# Antibody mutants against a malonate decarboxylase acyl carrier protein

The target, the malonate decarboxylase acyl carrier protein of an unclassified Polynucleobacter, poses a problem of mixed chemistry. Its site combines nonpolar helical surface, charges of both signs and glycine-rich loops that offer little side chain to grip. An antibody Fv has to cover the greasy parts while giving each nearby polar group a partner or access to water.

Target sequence: MESLSYEFGPWNILRVRKNITPIIVGVVGSGNLEILLEDADLNGKSRFIVETSVSGFANTWQAVLRDFSDQQQFSNTLITINDGGATPAVVQLRLMQAAQQWRAQYED

Starting Fv: VH: QITLKESGPTLVKPTQTLTLTCTVSGFSLTSYDVHWIRQPPGKALEWLGVIFYGDEKYYNAAFMSRLTITKDNSKNQVVLTMNNMDPVDTATYYCARNSTKTHSFVYWGQGTLVTVSS VL: DIQMTQSPSSLSASVGDRVTITCKASQDIYNILAWYQQKPGKAPKLLIYDASSRHTGVPDRFSGSGYGTDFTFTISSLQPEDIATYFCQQDRRFPLTFGQGTKLEIK

Predicted structure:
């Protein structure tokens, strides 16, 4: 079991706030990969907390999450990941699903 | 011991539907994803799609119009259905699973050759 | 889609030779690349994951290196049992894609 933390940004992307609620991607109780996105006061940054059952991939996590964060530029967002050994392609898919749901909340 | 084994017809006529079954042992389909991959004779492997442990499916866009992957967790079976078969679909079909340690395909079925001809 | 291109497509070498195979990705895949060995009539066998890590039980003569888009697979001293086709595979993004393979023969 390994716990990792990353921060990226800050970004100055203006967004119109709506009733922002946390989102969960991956099935609750599914056991292998779950992503939670929440609004958080992070001075314009995004923060990733990764709890993984598979150690030794910290550099891979950083590369994937940096690429995602640079593309999406979510300011003031806490992203919590519970991983049971997802492949990088699966991680990428779940991140994109999460981004789609998150963006839907703050348009306009 | 983790095993996967493909079964189904070895000869299919053009336009017919192919159905292949992957029977798994040594792991639960509620905990691991299963992928389908094919290899035309003498050519590169082609990834077809995956069924995730939570029943979500994701297909290669090149095949998604005629491809369906389903499973029955209690029977340890994953089923590939491919409609409108064509001679170019002649290939060895594999089911495969990743290892959590390597994130790579460590466990493969033996493969089954499916020939599509009139 | 990420295209994986291998070079050479075939290679003939003598027992004891150093063999080098390259793989190029059309997009940055960091170190998210695997190498497989496939013998005729058999399923692929994983040799290298994360570009450079040997899978359990894989002999020391097999190695890999690279990061980003350019990757190299090496057999330091070719053995008779190494006759096979070798493939790279990226796992950075779906669809998963494979190199076209390098067929290795012994002189």
């Amino acid at each position: 079991m390994e716990s990792l933390s990353y921060e990226f940004g800050p970004w100055n992307i203006l967004r119109v706030r709506k009733n922002i609620t946390p989102i969960i991607v991956g099935v609750v109780g599914s056991g292998n990969l779950e992503i939670l996105l929440e609004d958080a006061d992070l001075n314009g940054k995004s923060r990733f907390i990764v709890e993984t059952s598979v150690s030794g991939f910290a550099n891979t996590w950083q590369a994937v999450l940096r690429d995602f964060s640079d593309q999406q530029q979510f300011s003031n967002t806490l992203i919590t990941i519970n991983d049971g050994g997802a492949t990088p392609a699966v991680v990428q898919l779940r991140l994109m699903q999460a981004a789609q749901q998150w963006r839907a909340q703050y348009e306009d | 011991q983790i095993t996967l084994k493909e079964s189904g017809p070895t000869l299919v006529k053009p336009t017919q539907t192919l159905t292949l079954t992957c029977t798994v042992s040594g792991f639960s389909l509620t905990s691991y994803d299963v992928h389908w991959i094919r290899q035309p004779p003498g050519k590169a492997l082609e990834w077809l799609g995956v069924i995730f442990y939570g029943d979500e499916k994701y297909y290669n866009a090149a095949f998604m119009s005629r491809l369906t992957i389903t499973k029955d967790n209690s029977k340890n079976q994953v089923v590939l259905t491919m409609n409108n078969m064509d001679p170019v679909d002649t290939a060895t079909y594999y089911c495969a699973r990743n290892s959590t340690k390597t994130h790579s395909f460590v466990y493969w079925g033996q493969g089954t050759l499916v020939t599509v001809s009139s | 889609d990420i295209q994986m291109t291998q070079s050479p497509s075939s290679l003939s070498a003598s027992v004891g030779d150093r063999v080098t195979i390259t793989c190029k990705a059309s997009q940055d895949i960091y170190n998210i690349l695997a190498w497989y060995q496939q013998k005729p009539g058999k399923a692929p066998k994983l040799l290298i994951y994360d570009a450079s890590s040997r899978h359990t039980g894989v002999p020391d003569r097999f190695s890999g290196s690279g990061y980003g888009t350019d990757f190299t697979f090496t057999i330091s001293s070719l053995q008779p049992e190494d006759i096979a086709t070798y493939f790279c595979q990226q796992d950075r993004r779906f669809p998963l894609t494979f190199g076209q393979g390098t067929k290795l023969e012994i002189k």

All structures and outcomes here express how a structure prediction model sees the interface, and none is a laboratory measurement. HC and LC mark the antibody's heavy and light chains, and numbering runs sequentially along each chain rather than by an antibody scheme. Each mutant is built on the baseline, the best design so far, and compared with it.

## HC T30H + LC R92S

HC T30, in CDR-H1, has no consistent contact with the target. LC R92, in CDR-L3, forms a salt bridge with target D67 and a hydrogen bond to target Q92.

The mutant ranks worse and is set aside. Its placement on the target is uncertain, so new contacts cannot be read. Serine is probably too short to replace the arginine's interactions, although the histidine may also contribute.

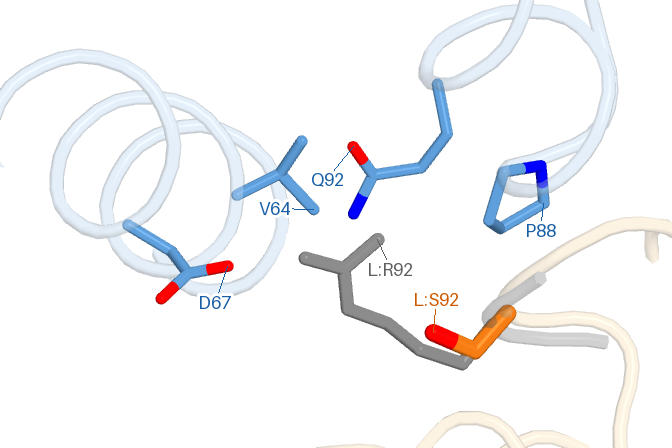
LC R92S beside target V64, D67, P88 and Q92, with the old side chain gray, the new one orange and target residues blue. Each close-up shows one of several predicted models, with close polar atoms joined by dashes; some don't hold up in repeat predictions, and the text doesn't count them.

## LC F94N

The ring of LC F94, in CDR-L3, rests against a nonpolar helical patch made of target A89, V90 and L93.

This mutation is predicted to be strongly deleterious, and no reliable bound arrangement emerges. A small polar amide likely covers less of the patch, and it would shed water without gaining hydrogen bonds from these side chains.

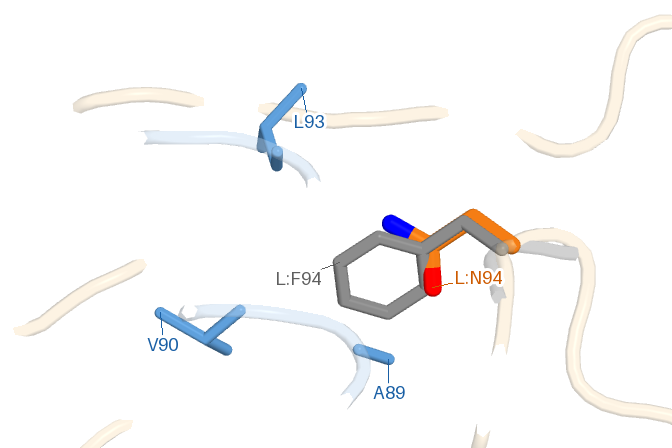
LC F94N, laid onto the earlier design's pose, with target A89, V90 and L93.

## LC D91F + LC R92V

LC D91, in CDR-L3, shares a backbone-to-backbone hydrogen bond with target A89. Its neighbor LC R92 engages target D67 and Q92.

The pair ranks lower than the baseline, with an unresolved binding geometry. Replacing adjacent charges with hydrophobic groups may disturb the loop that presents the backbone bond, but the two effects cannot be separated.

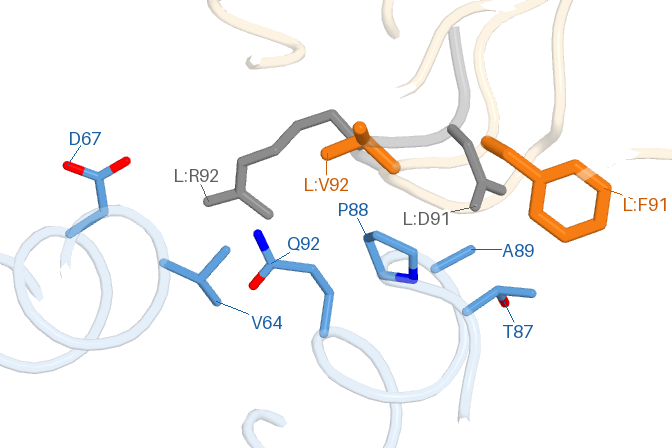
LC D91F + LC R92V near target V64, D67, T87, P88, A89 and Q92.

## LC I32N + LC D91N

LC I32, in CDR-L1, sits against target T60 and P88, close to where the backbone of LC D91 meets target A89.

With asparagine at both positions, the design ranks far worse and has no dependable fit to inspect. An amide is plausibly a poor partner for the nonpolar proline ring. Losing the aspartate's charge may matter too, even though its shape is nearly preserved.

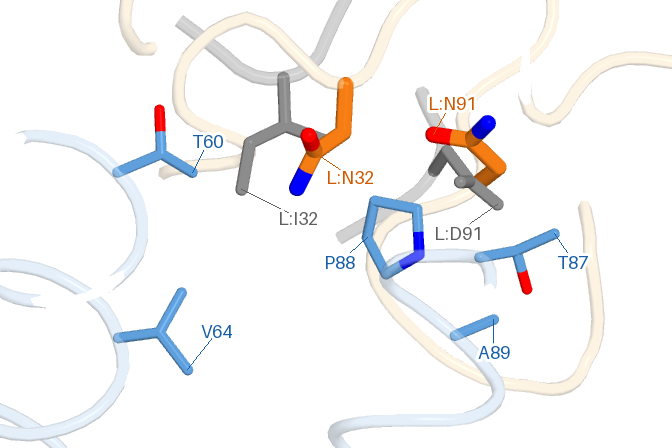
LC I32N + LC D91N with target T60, V64, T87, P88 and A89.

## HC Y53I

HC Y53, in CDR-H2, lies against target S30 and N32 in a glycine-rich loop.

The mutant ranks better and becomes the baseline. Isoleucine keeps the contact with target N32 and meets target V27 and G29 in place of S30. A smaller side chain may settle beside this loop more easily than the broad tyrosine ring.

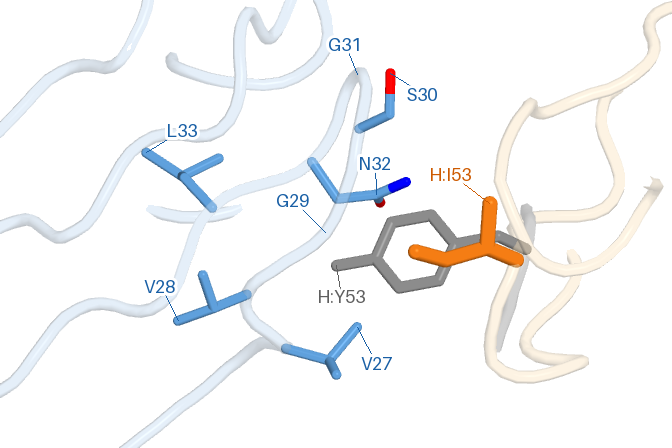
HC Y53I along the target stretch from V27 to L33.

## HC I53S

Serine now replaces HC I53, removing the hydrocarbon that contacts target V27, G29 and N32.

The change is predicted to be neutral, and the baseline keeps isoleucine. Serine only grazes target N32. Since it does about as well with so little contact, the earlier gain probably owes more to removing tyrosine than to adding hydrophobic packing.

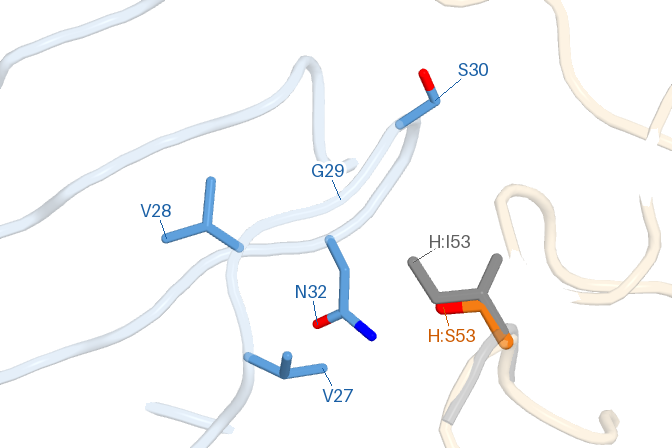
HC I53S beside target V27, V28, G29, S30 and N32.

## HC D33T

In the current baseline, HC D33 of CDR-H1 makes a hydrogen bond to target N32.

Threonine here ranks far lower. The hydrogen bond disappears, leaving a faint contact with target G31. The neutral, branched side chain seems unable to reproduce the carboxylate's charge and geometry next to this loop.

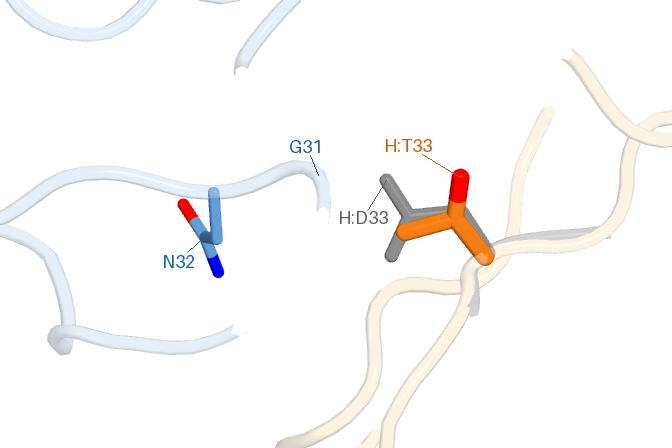
HC D33T with target G31 and N32.

## LC D91V

This mutation changes only LC D91, which now leans on target T87 while keeping its backbone bond to target A89.

The mutant ranks far worse, and its position on the target is poorly defined. Valine has the same backbone groups, so the side chain evidently matters. Aspartate may help hold CDR-L3 in a shape that lets the backbone bond form.

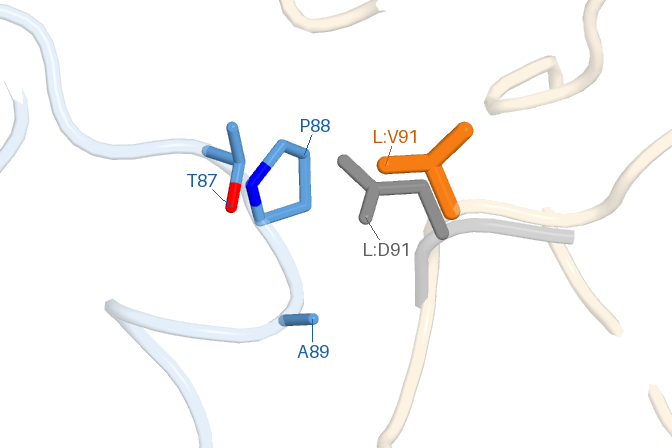
LC D91V next to target T87, P88 and A89.

## HC H103L

HC H103, in CDR-H3, nestles among target F57, T87 and P88.

Leucine is predicted to be deleterious. It retains only a marginal contact with target T87. A flat ring with polar edges likely suits the space beside phenylalanine and proline better than a branched hydrocarbon does, so greater hydrophobicity is no substitute for shape.

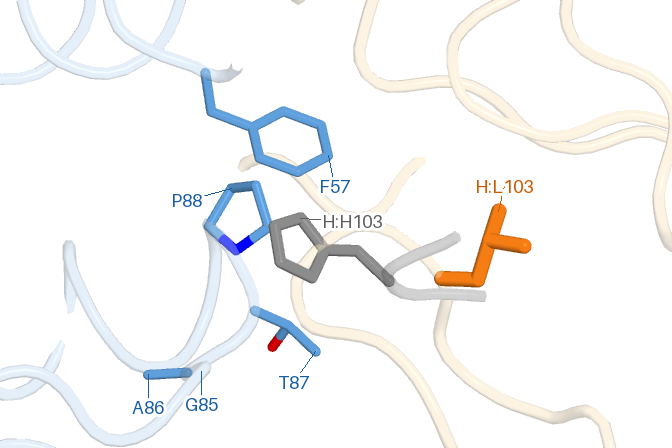
HC H103L among target F57, G85, A86, T87 and P88.

## HC S31K + LC D91S

HC S31, in CDR-H1, just brushes target S30. LC D91 contacts target T87 and the backbone of target A89.

The double mutant ranks far lower and yields no trustworthy complex. Losing the aspartate is a plausible cause, given LC D91V, but a long, positive lysine beside the target loop could carry its own cost.

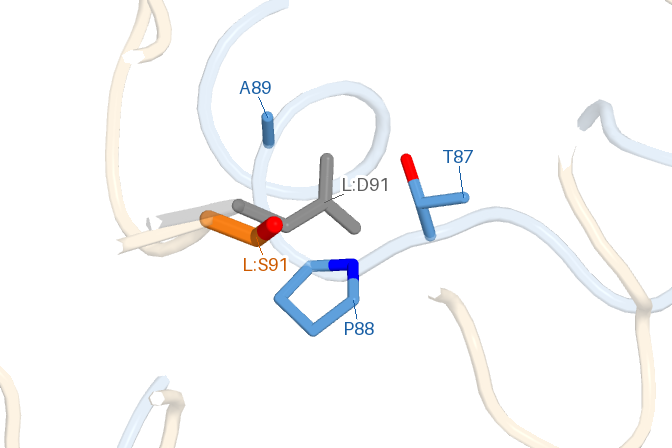
LC D91S with target T87, P88 and A89.

## HC T100E

HC T100, in CDR-H3, rests on target G85, a loop residue with no side chain.

The mutation is predicted to be beneficial and joins HC Y53I in the baseline. Glutamate preserves that contact and adds a hydrogen bond to target S30. Its length probably lets it lie along one target loop while its carboxylate reaches another.

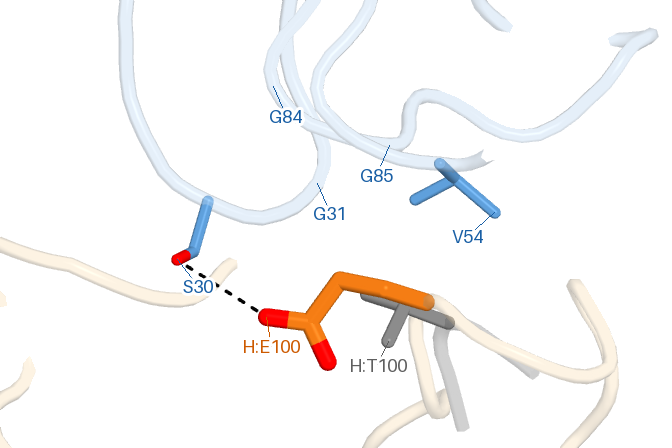
HC T100E near target S30, G31, V54, G84 and G85.

## LC D50Y

LC D50, in CDR-L2, lies against the aromatic target residue F57.

The mutant ranks about level with the baseline, so aspartate stays. Tyrosine also contacts target F57, and HC H103 gains a hydrogen bond to the backbone of target G85. That extra bond brings no evident advantage, and the position appears to accept either side chain.

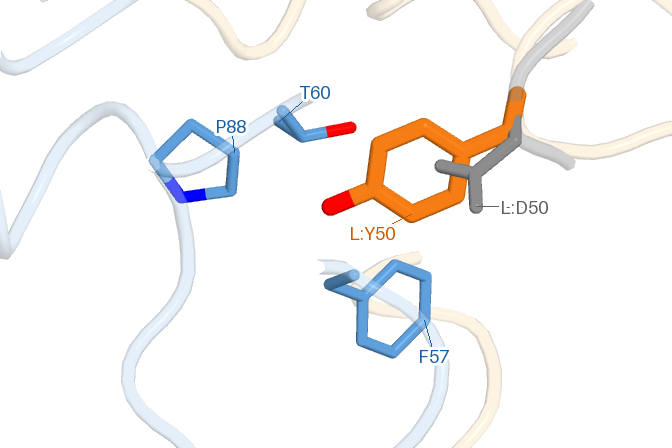
LC D50Y beside target F57, T60 and P88.

## HC H103G + LC R93G

HC H103 touches target F57, T87 and P88 and, in this baseline, hydrogen-bonds to the backbone of target A86. LC R93, in CDR-L3, forms a salt bridge with target D67 and lies along target Q92.

Together the glycines are predicted to be strongly deleterious, with no settled binding mode. Removing both side chains presumably strips contacts from separate parts of the site and loosens both loops. The share due to each is unknown.

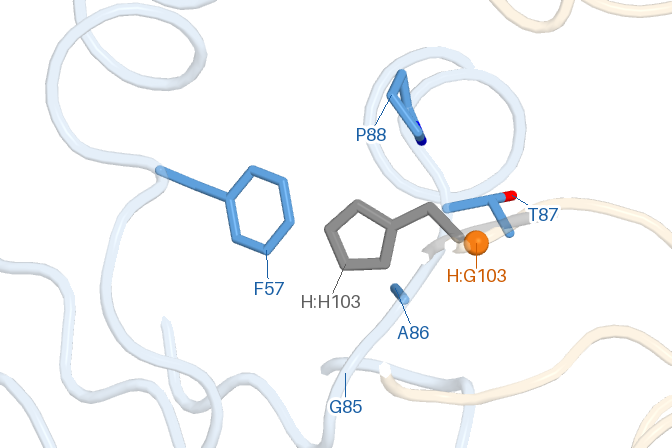
HC H103G with target F57, G85, A86, T87 and P88.

## HC E56Q + LC D91S

HC E56, in CDR-H2, makes a salt bridge with target R94 and a hydrogen bond to target Q97. LC D91 now hydrogen-bonds to target T87 as well as the backbone of target A89.

This combination ranks far worse, and its modelled placement is too doubtful to interpret. Glutamine cannot keep a salt bridge, yet every mutant lacking LC D91 has ranked lower, so the value of the HC E56 charge remains open.

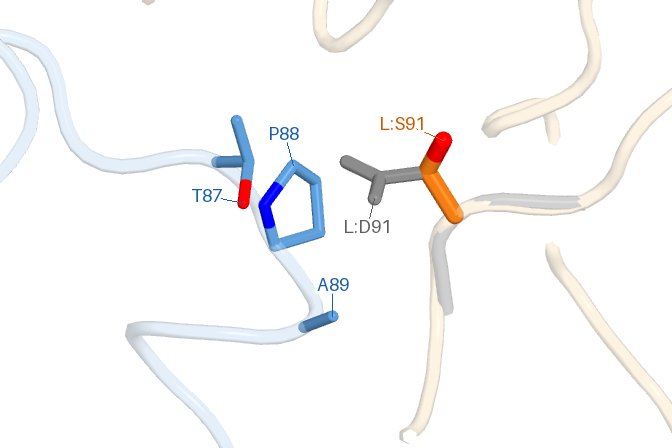
LC D91S, laid onto the earlier design's pose, with target T87, P88 and A89.

## HC I53T + LC R92L

HC I53 currently contacts target V27 and G29. LC R92 still has its salt bridge with target D67 and its hydrogen bond to target Q92.

The mutant ranks higher, and both mutations enter the baseline. HC T53 lightly touches target S30 and N32, while LC L92 skims target V64, P88, A89 and Q92. Elsewhere, the HC S31 backbone gains a hydrogen bond to target S30, HC E100 meets target V54, and LC Y30 gains a hydrogen bond to target D67.

Leucine may suit these largely nonpolar surroundings while LC Y30 and LC R93 satisfy target D67. Because both new side chains make only light contact, the gain could reflect a resettling of the interface, and neither mutation can be credited alone.

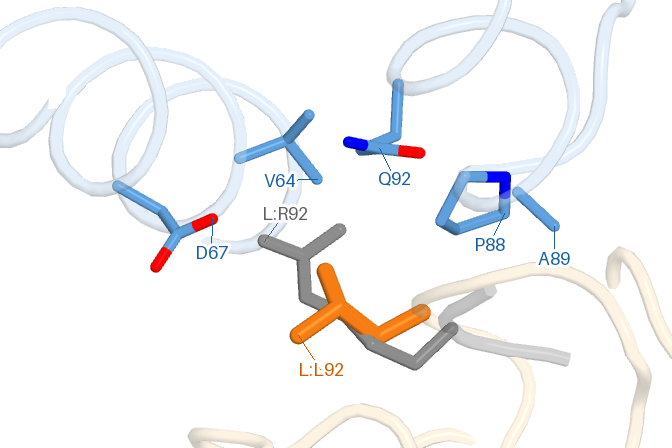
LC R92L among target V64, D67, P88, A89 and Q92.

## HC D33Q

In this baseline, HC D33 makes only glancing contact with target S30, G31 and V90.

Glutamine ranks far lower. It still grazes target G31 and V90, but HC E100 loses target V54 and LC R93 loses its packing against target Q92. The local contacts do not explain so large a drop. Taken with HC D33T, the result suggests that a short acidic side chain here supports the fit of the wider interface.

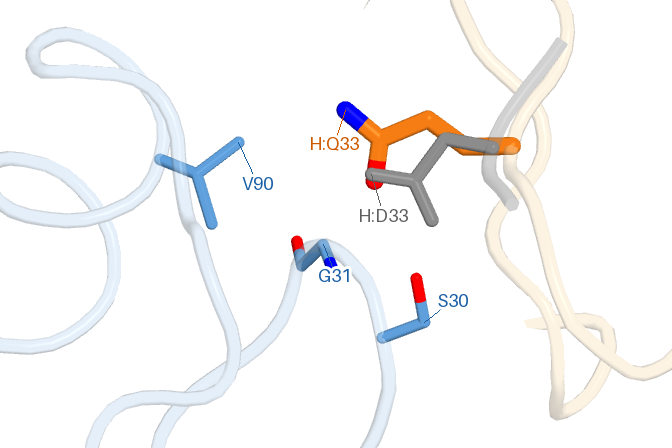
HC D33Q near target S30, G31 and V90.

## LC Y30I

LC Y30, in CDR-L1, lies across target A63 and D67 on a helix and hydrogen-bonds to the latter.

The mutation is predicted to be strongly deleterious and is not kept. Isoleucine contacts target A63 and V64 but no longer engages target D67. Contacts also vanish between HC Y32 and target S30, HC E100 and target V54, and LC Y49 and target F57. Tyrosine's combination of ring and hydroxyl probably helps orient the whole Fv.

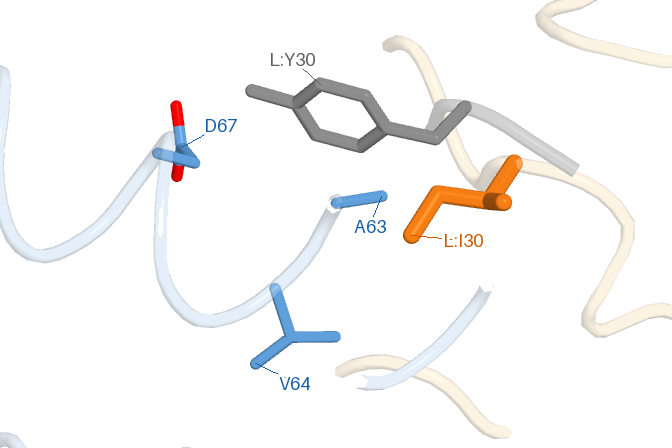
LC Y30I beside target A63, V64 and D67.

## The final design and what the target wants

The best design overall carries HC Y53T + HC T100E + LC R92L. It ranks far better than the start, and its interface is predicted with confidence.

Final Fv: VH: QITLKESGPTLVKPTQTLTLTCTVSGFSLTSYDVHWIRQPPGKALEWLGVIFTGDEKYYNAAFMSRLTITKDNSKNQVVLTMNNMDPVDTATYYCARNSEKTHSFVYWGQGTLVTVSS VL: DIQMTQSPSSLSASVGDRVTITCKASQDIYNILAWYQQKPGKAPKLLIYDASSRHTGVPDRFSGSGYGTDFTFTISSLQPEDIATYFCQQDLRFPLTFGQGTKLEIK

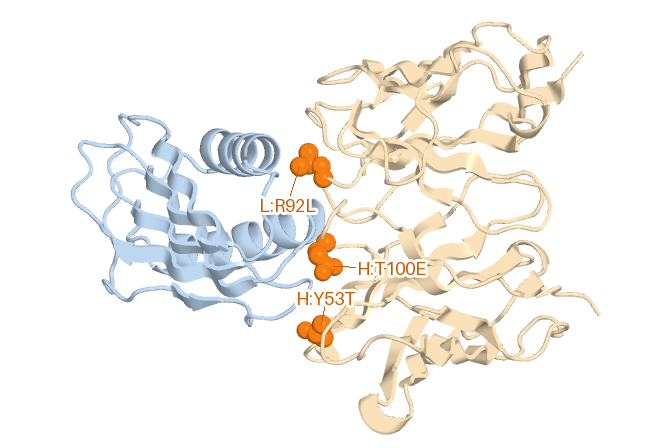
The whole final complex, with the target pale blue, the binder pale orange and side chains that differ from the start as orange spheres.

The predictions favor rings at key points of the interface: LC F94 over the nonpolar patch of target A89, V90 and L93, HC H103 among target F57, T87 and P88, and LC Y30 against target A63 and D67. They also favor aspartate at LC 91 and HC 33, where modest contacts understate how costly replacement is. Single mutations support each of these choices.

LC I32 against target T60 and P88, and the salt bridges from LC R93 to target D67 and HC E56 to target R94, look worth keeping, though they are tested only in paired mutants.

Near the target's glycine-rich loops, the predictions prefer glutamate to threonine at HC 100 and something smaller than tyrosine at HC 53. LC 92 can give up its salt bridge for leucine, at least alongside HC T53, and LC 50 accepts aspartate or tyrosine. The changes to avoid are putting a small polar group on the nonpolar helical patch, trading the key rings for aliphatic side chains, and replacing either sensitive aspartate because its side chain appears to touch little.